# Designing a minibinder against hydrogenase maturation factor HypA

Target, HypA: MHELAVTESLLKTATEYALENDAKKVTSLNLLIGTLSGIVDDSVQFYWDMISADTICSQAKLNIERQPAKFKCQSCQTEYALDGELSPCPNCGSVNIRVIAGDEFLLQSIEIEK

Starting binder: GLSPKGQVALNILEQKEEKYLERLKDADPEQEEKLKKIFQSAVEEFKEIVKDDPGKTEDEFYDILGNLFSRLPGFSSYLQ

Predicted complex (target, then binder):
């Protein structure tokens, strides 16, 4: 499951950051999850609760912000946002589009208690 | 051929494949397995989006997946 793999990477990163800063514990992680990332919030929370137990991160809160997907048409350069279903460029009808936002999974910040 | 929605979906999947291949270049074995699972999930999402696409034929669908997977050394057996 890809949410488990991503969540394991979060735990590793947060733990390393906490140890490098002599923290007593990690209190929260702030995540940005793109709409096109293929990652489901509830699955990340479920795996986090399971794998973070008995670690420096065991009490940490996950704060999740969803990032809307944005596209740039390669034919007419119009930028547009995903609104419901996938669609071609609303200006010219081209299907040749580039994803410019909303396909990433980002750990924005880690809060610790020293 | 795929509808315009389906063609956009395929375009996005191809962009995800390019990113996957680029990330593999610097990945250790553990990271490779994680990246593979993420890309496989993207392929399944694409299949779901186009499952009822009015322009999709079975032959076109296999051609699309075959072309996609031919770029992936570890995925060639996936089509069996």
């Amino acid at each position: 499951m890809h949410e488990l793999a991503v969540t394991e990477s979060l735990l590793k990163t947060a733990t390393e950051y906490a140890l490098e800063n002599d923290a007593k514990k990690v209190t929260s992680l702030n995540l940005l999850i793109g709409t096109l990332s293929g990652i489901v919030d509830d699955s990340v929370q479920f795996y986090w609760d399971m794998i973070s137990a008995d670690t420096i991160c065991s009490q940490a809160k996950l704060n999740i912000e969803r990032q809307p997907a944005k596209f740039k048409c390669q034919s007419c350069q119009t930028e547009y946002a995903l609104d419901g279903e996938l669609s071609p460029c609303p200006n010219c009808g081209s299907v040749n589009i580039r994803v410019i936002a909303g396909d990433e999974f980002l750990l924005q910040s880690i809060e610790i208690e020293k | 051929g795929l509808s315009p929605k389906g063609q956009v979906a395929l375009n996005i999947l191809e962009q995800k494949e390019e990113k996957y291949l680029e990330r593999l270049k610097d990945a250790d074995p553990e990271q490779e397995e994680k990246l593979k699972k993420i890309f496989q999930s993207a392929v399944e999402e694409f299949k779901e989006i186009v499952k009822d696409d009015p322009g999709k034929t079975e032959d076109e669908f296999y051609d699309i997946l075959g072309n996609l997977f031919s770029r992936l050394p570890g995925f060639s057996s996936y089509l069996q």

All structures and binding effects described here come from computer prediction, not from experiment.

## Trial 1

Problem: K19, in the binder's first helix, forms salt bridges with target D103 and E104. Is K19→I predicted to hurt binding?

Solution: Yes, and the model cannot place the variant reliably. Isoleucine cannot pair with carboxylates, so this acidic patch probably needs a positive partner. K19 stays.

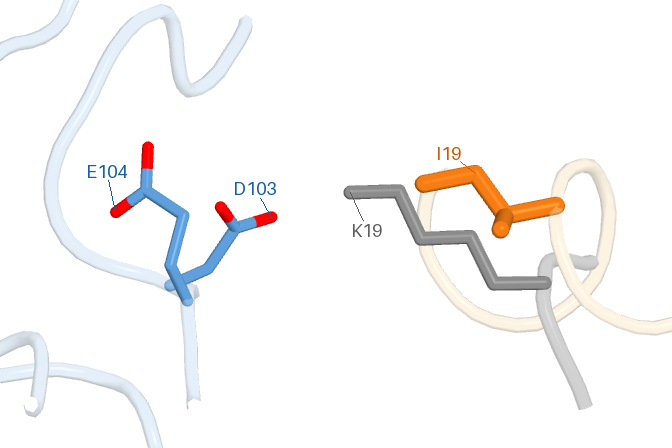
K19→I beside target D103 and E104, with the old side chain gray, the new one orange and target residues blue. Here and below, any dashes link polar atoms that lie close in one sampled model; the text goes by what most predictions agree on, which may be fewer bonds.

## Trial 2

Problem: Binder R23, one turn along, also pairs with target E104. Up, down or flat: predicted binding after R23→Q?

Solution: Flat. Q23 has no lasting contact, while binder N11 now rests on target I97. This salt bridge seems dispensable, but the working design keeps R23.

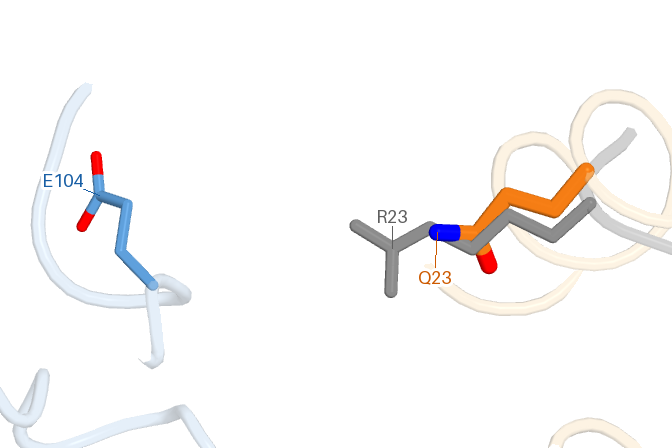
R23→Q with target E104.

## Trial 3

Problem: S76 and Y78, in the binder's tail loop, have no steady hold on the target. Is the variant with S76→P and Y78→W predicted to bind less well than the working design?

Solution: No, far better, and in a different pose. P76 packs against target S9, while W78 finds no consistent partner. Proline may stiffen the tail, though the two effects cannot be separated. Both mutations enter the working design.

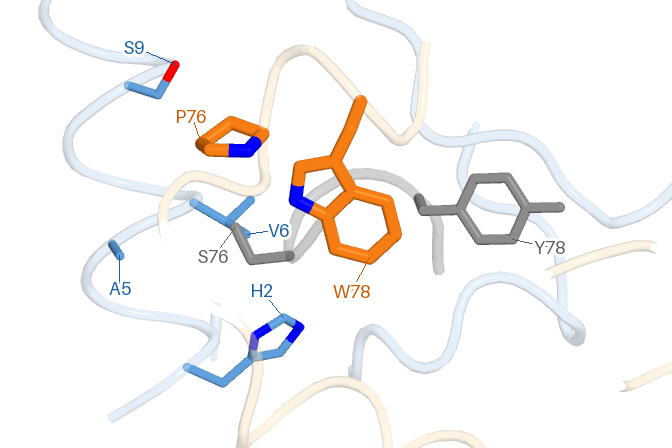
S76→P and Y78→W near target H2, A5, V6 and S9, with the old binder laid onto the new pose.

## Trial 4

Problem: F61, in the binder's third helix, lies against target L36 and L86. Does F61→Y hurt predicted binding?

Solution: No, it is essentially unchanged. Y61 keeps L86 but leaves L36. Binder K16 gains a hydrogen bond to target D103's backbone, while binder K5 loses its salt bridge to target E85. Such exchanges may cancel out, and F61 stays.

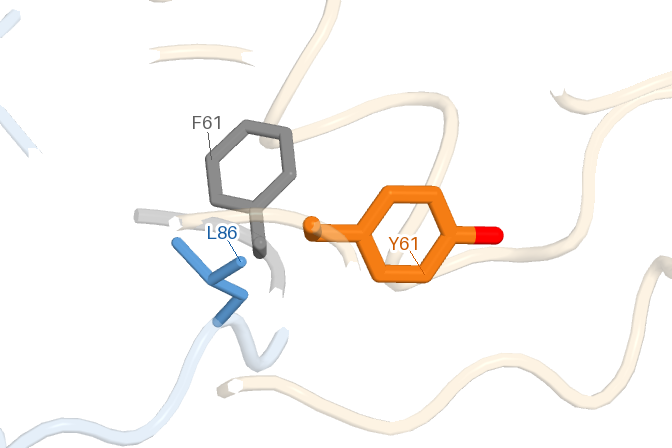
F61→Y at target L86, with the old binder laid onto the new pose.

## Trial 5

Problem: Binder K56, in the third helix, has no regular target partner, and tail residue F75 packs against target V6. Up, down or flat: predicted binding after K56→N with F75→L?

Solution: Sharply down. Neither new residue engages the target, and the binder shifts, losing its N11 hydrogen bond to target V95's backbone and its contacts with target E85 through E58 and L86 through F61. Leucine may be a poor substitute for the ring, but K56→N could contribute. Both are dropped.

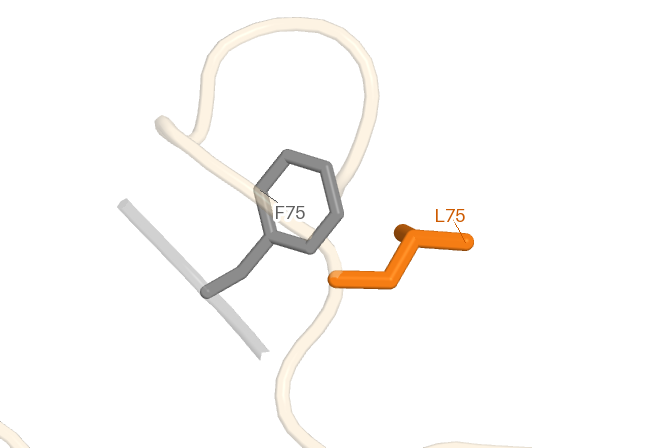
F75→L, with the old binder laid onto the new pose and no target residue close enough to draw.

## Trial 6

Problem: E58, in the binder's third helix, leans on target E85. Is the E58→D variant predicted to bind less well?

Solution: Yes, much less well. D58 loses the contact and the pose shifts, pulling binder F61 off target L86 and binder L65 off target L36. Since the charge is unchanged, glutamate's extra reach probably matters. E58 stays.

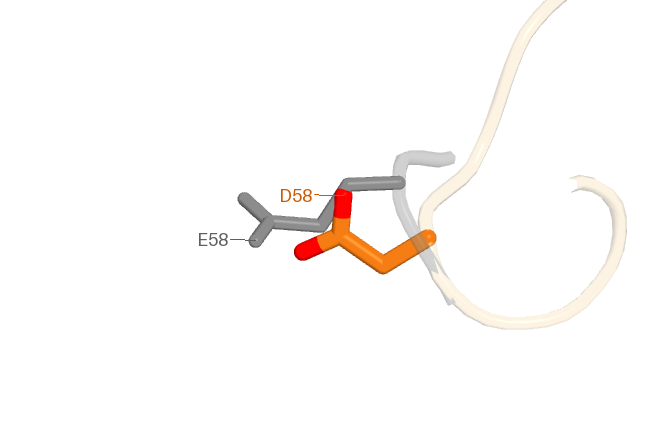
E58→D, with the old binder laid onto the new pose and no target residue within drawing range.

## Trial 7

Problem: In the binder's first helix, Q7 packs against target V95 and N11 hydrogen-bonds to its backbone. Do Q7→Y and N11→W hurt predicted binding?

Solution: Yes, severely, and no dependable pose emerges. Large rings may crowd this edge of the target, though either mutation could be responsible. Neither is kept.

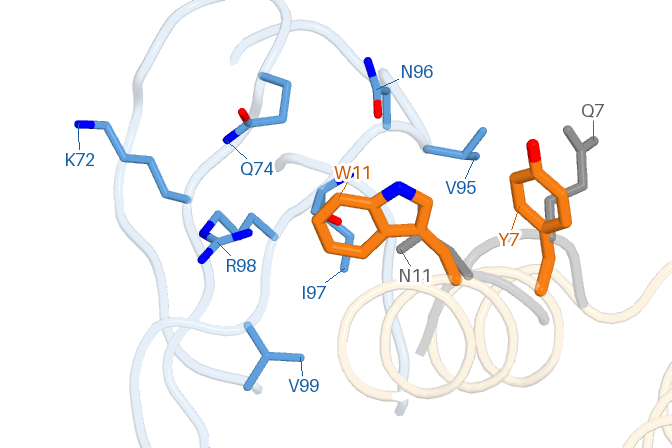
Q7→Y and N11→W near target V95 to V99, with the variant laid onto the earlier pose.

## Trial 8

Problem: T57, in the binder's third helix, makes no sustained target contact. Up, down or flat: predicted binding after T57→S?

Solution: Far down. S57 is also out of contact, yet the binder shifts and loses the same N11, E58 and F61 interactions as in trial 5. The local contacts do not explain why removing a methyl group does this. T57 stays.

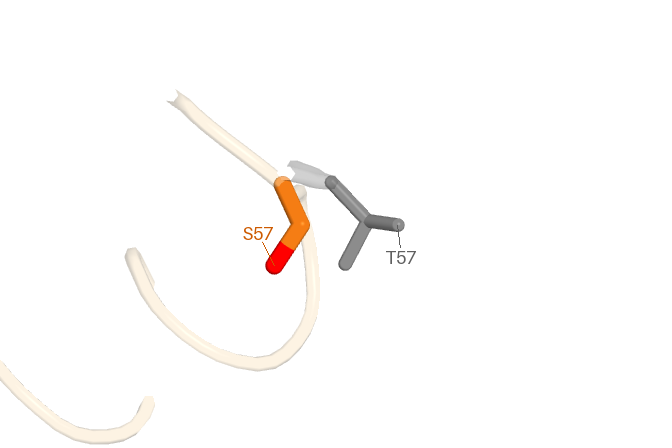
T57→S, with the old binder laid onto the new pose and no target residue near enough to show.

## Trial 9

Problem: L79, in the binder's tail, only grazes target D103 and F105. Is the L79→A variant predicted to bind less well?

Solution: Yes, less well. A79 loses touch, and the pose shifts, again costing the binder those N11, E58 and F61 interactions. Leucine's bulk may help seat the tail, and it is retained.

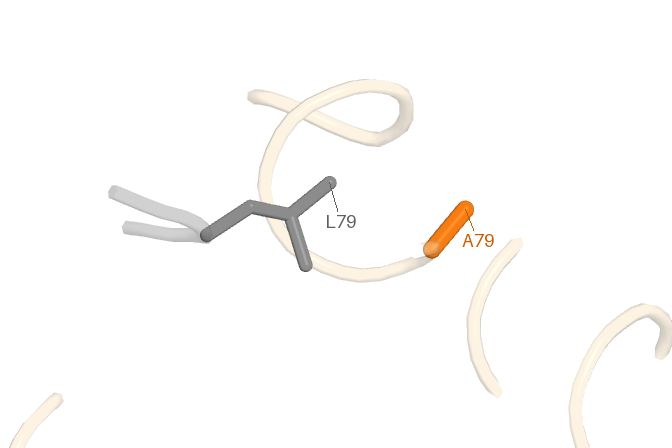
L79→A, with the old binder laid onto the new pose and no target residue close enough to appear.

## Trial 10

Problem: Binder K16 hydrogen-bonds to target L36's backbone, binder K19 pairs with target D103, and binder E58 rests on target E85. Do K16→F, K19→E and E58→M together hurt predicted binding?

Solution: Yes, greatly, leaving the binder's placement uncertain. Phenylalanine cannot donate lysine's hydrogen bond, and E19 would face a like charge. The latter fits trial 1, but no mutation can be singled out. All are discarded.

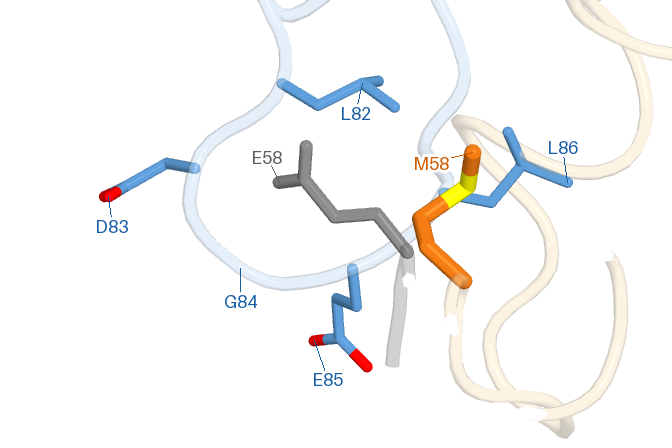
E58→M near target L82 to L86, with the variant laid onto the earlier pose.

## Trial 11

Problem: Binder Q7 sits against target V95. Up, down or flat: predicted binding after Q7→N?

Solution: Up. N7 still packs against V95, and binder K16 gains a hydrogen bond to target D103's backbone. The shorter amide may let the helix settle more closely. N7 joins the working design.

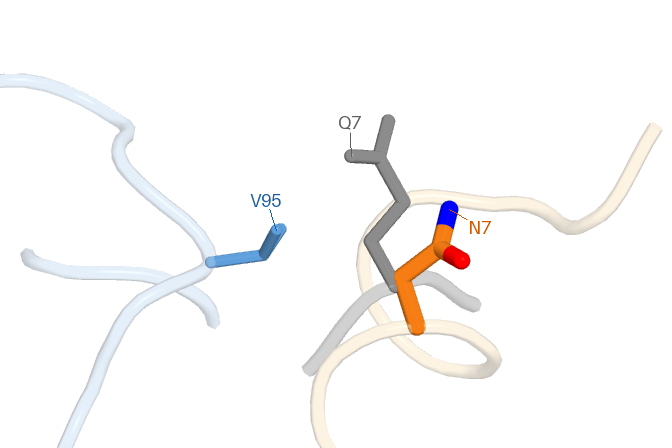
Q7→N against target V95.

## Trial 12

Problem: With N7 in place, binder F61 still contacts target L36 and L86. Is the F61→Y variant now predicted to bind less well?

Solution: Yes, less well. Y61 packs against L36 and hydrogen-bonds to its backbone, but leaves L86. The salt bridge between binder E18 and target R98 also disappears. Tyrosine was neutral in trial 4, where it kept L86, so that contact may be the more valuable one. F61 stays.

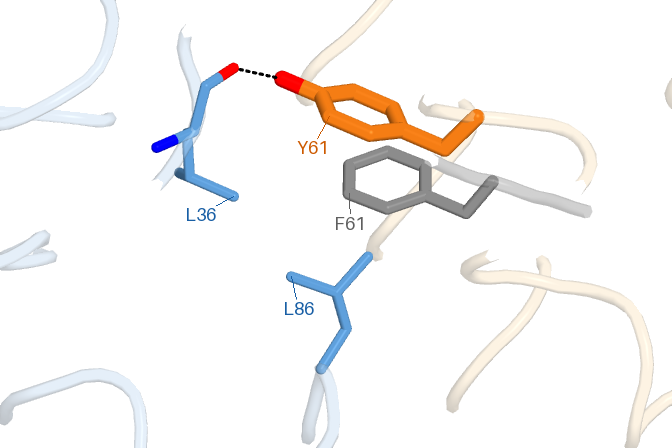
F61→Y with target L36 and L86.

## Trial 13

Problem: Y62, in the binder's third helix, brushes target T35, L36, G38, L82 and L86, while the terminal Q80 skims target Q108. Do Y62→V and Q80→E hurt predicted binding?

Solution: Yes, considerably. V62 packs against target T35 and G38, and E80 lightly meets target T13 and F105 to L107. However, binder E18 loses target R98, and binder K19 no longer packs against target D103. The smaller side chain or the added charge may unsettle the first helix. Neither is kept.

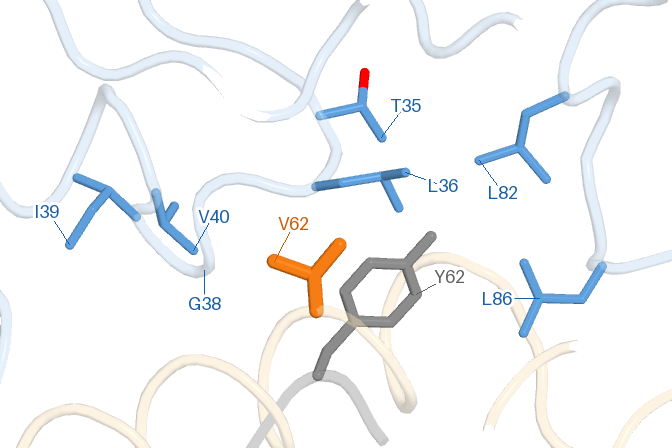
Y62→V among target T35, L36, G38, I39, V40, L82 and L86.

## Trial 14

Problem: P4, at the start of the binder's first helix, rests on target P88. Up, down or flat: predicted binding after P4→K?

Solution: Flat. K4 keeps P88, reaches target V95 and hydrogen-bonds to target G93's backbone, while binder K19 stops packing against target D103. Lysine's flexibility may offset the value of its new contacts. P4 stays.

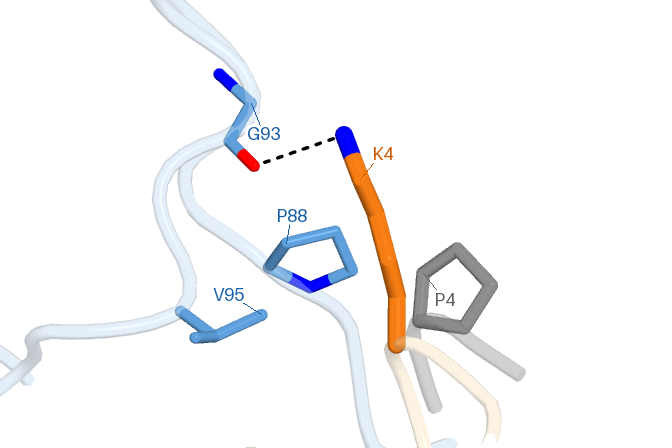
P4→K with target P88, G93 and V95.

## Trial 15

Problem: Binder P4 contacts target P88, and binder F61 contacts target L36 and L86. F69, also in the third helix, packs against target V6, I39 and F105. Is the variant with P4→I, F61→W and F69→W predicted to bind less well?

Solution: Yes, far less well. I4 keeps P88, W61 keeps only L86, and W69 retains its partners while adding a hydrogen bond to target S37's backbone. The contacts hardly explain the drop, though the tryptophans may be too bulky. None is adopted.

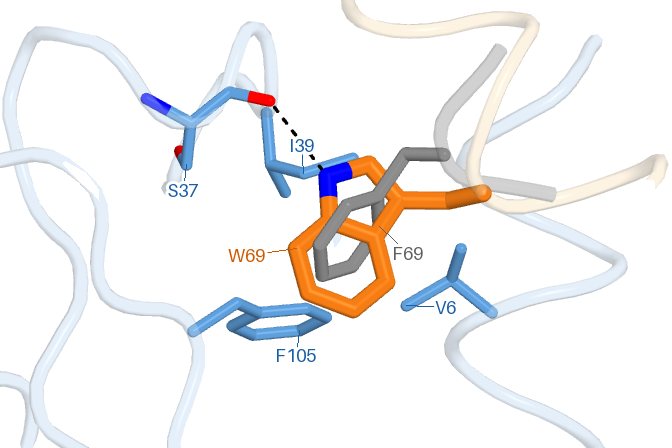
F69→W among target V6, S37, I39 and F105.

## Trial 16

Problem: Binder F61 lies on target L36 and L86, F69 on target V6, I39 and F105, and F75 on target V6 and F105. Do F61→M, F69→Q and F75→Y hurt predicted binding?

Solution: No, they help. M61 packs against L86, Q69 keeps I39 and F105 and hydrogen-bonds to target S37's backbone, and Y75 stays on F105. Binder V8 and I12 also reach target L86, binder K19 bonds to target V99's backbone, and a close approach of like charges between binder E58 and target E85 disappears.

Trial 15 also had the S37 bond, so it is no guarantee. Slimmer, flexible side chains may allow a closer fit, although no mutation earns individual credit. All three enter the working design.

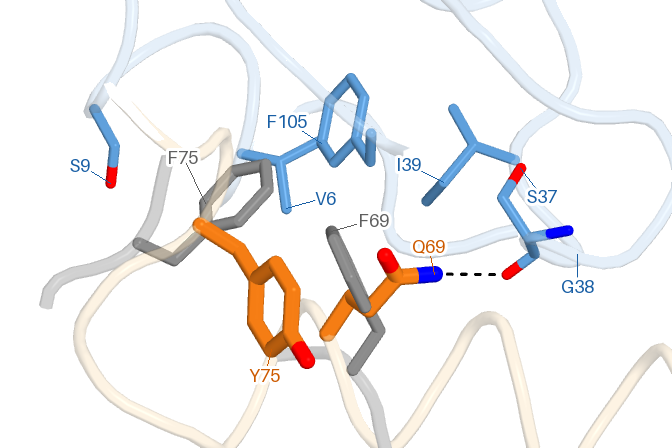
F69→Q and F75→Y near target V6, S9, S37, G38, I39 and F105.

## Trial 17

Problem: Binder N11 now only skims target V95, N96 and I97, and binder Y75 packs against target F105. Up, down or flat: predicted binding after N11→F with Y75→F?

Solution: Steeply down, with no reliable pose. Earlier working designs tolerate F75, and trial 7 also loses its pose with a ring at position 11, so crowding there is the likelier, unproven cause. Neither mutation is kept.

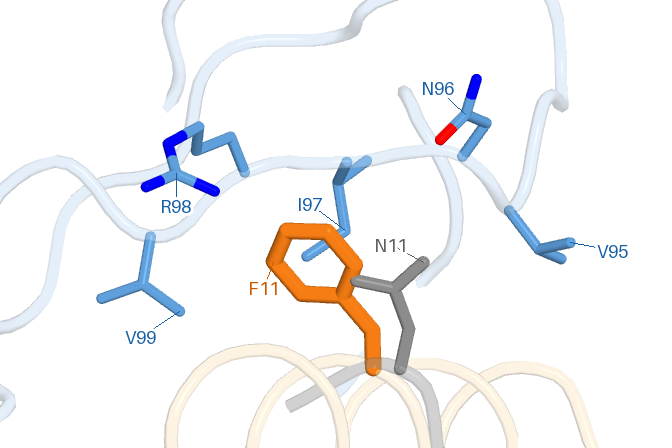
N11→F near target V95 to V99, with the variant laid onto the earlier pose.

## What HypA wants from a binder

The best design comes from trial 16 and carries Q7→N, F61→M, F69→Q, F75→Y, S76→P and Y78→W. It is predicted to bind far better than the start, with a confidently modelled interface.

Final binder: GLSPKGNVALNILEQKEEKYLERLKDADPEQEEKLKKIFQSAVEEFKEIVKDDPGKTEDEMYDILGNLQSRLPGYPSWLQ

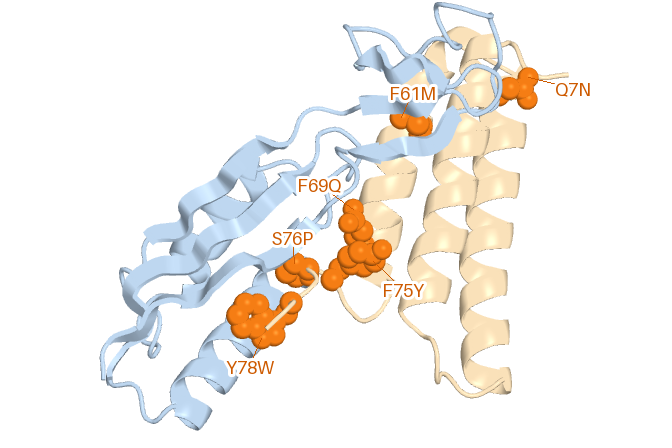
The final complex, with the target pale blue, the binder pale orange and side chains that differ from the start as orange spheres.

Along the binder's first helix, the predictions favor nonpolar V8 and I12 against the target patch of L86, P88, I97 and V99, and a short amide at position 7 beside target V95. Binder Q15 hydrogen-bonds to the backbone of target I97 and V99. Charges are complementary, with binder K5, E18 and K19 facing target E85, R98 and D103.

In the third helix, they favor keeping T57 and the full length of E58. The best combination places flexible M61 on target L86, Y62 on target L36, and Q69 where it can both bond to target S37 and pack against I39 and F105.

In the tail, they favor rings and nonpolar bulk. Binder Y75 and P76 cover target F105, S77 pairs backbone to backbone with target F105 and L107, W78 now packs among target T13, Y17, L107 and I110, and L79 rests on target L106.

The predictions argue against removing the positive charge at binder position 19 or trimming positions 57, 58 and 79. Less certainly, because these were tested only in combinations, they disfavor aromatic rings at 7 and 11, tryptophan at 61 and 69, valine at 62 and leucine at 75.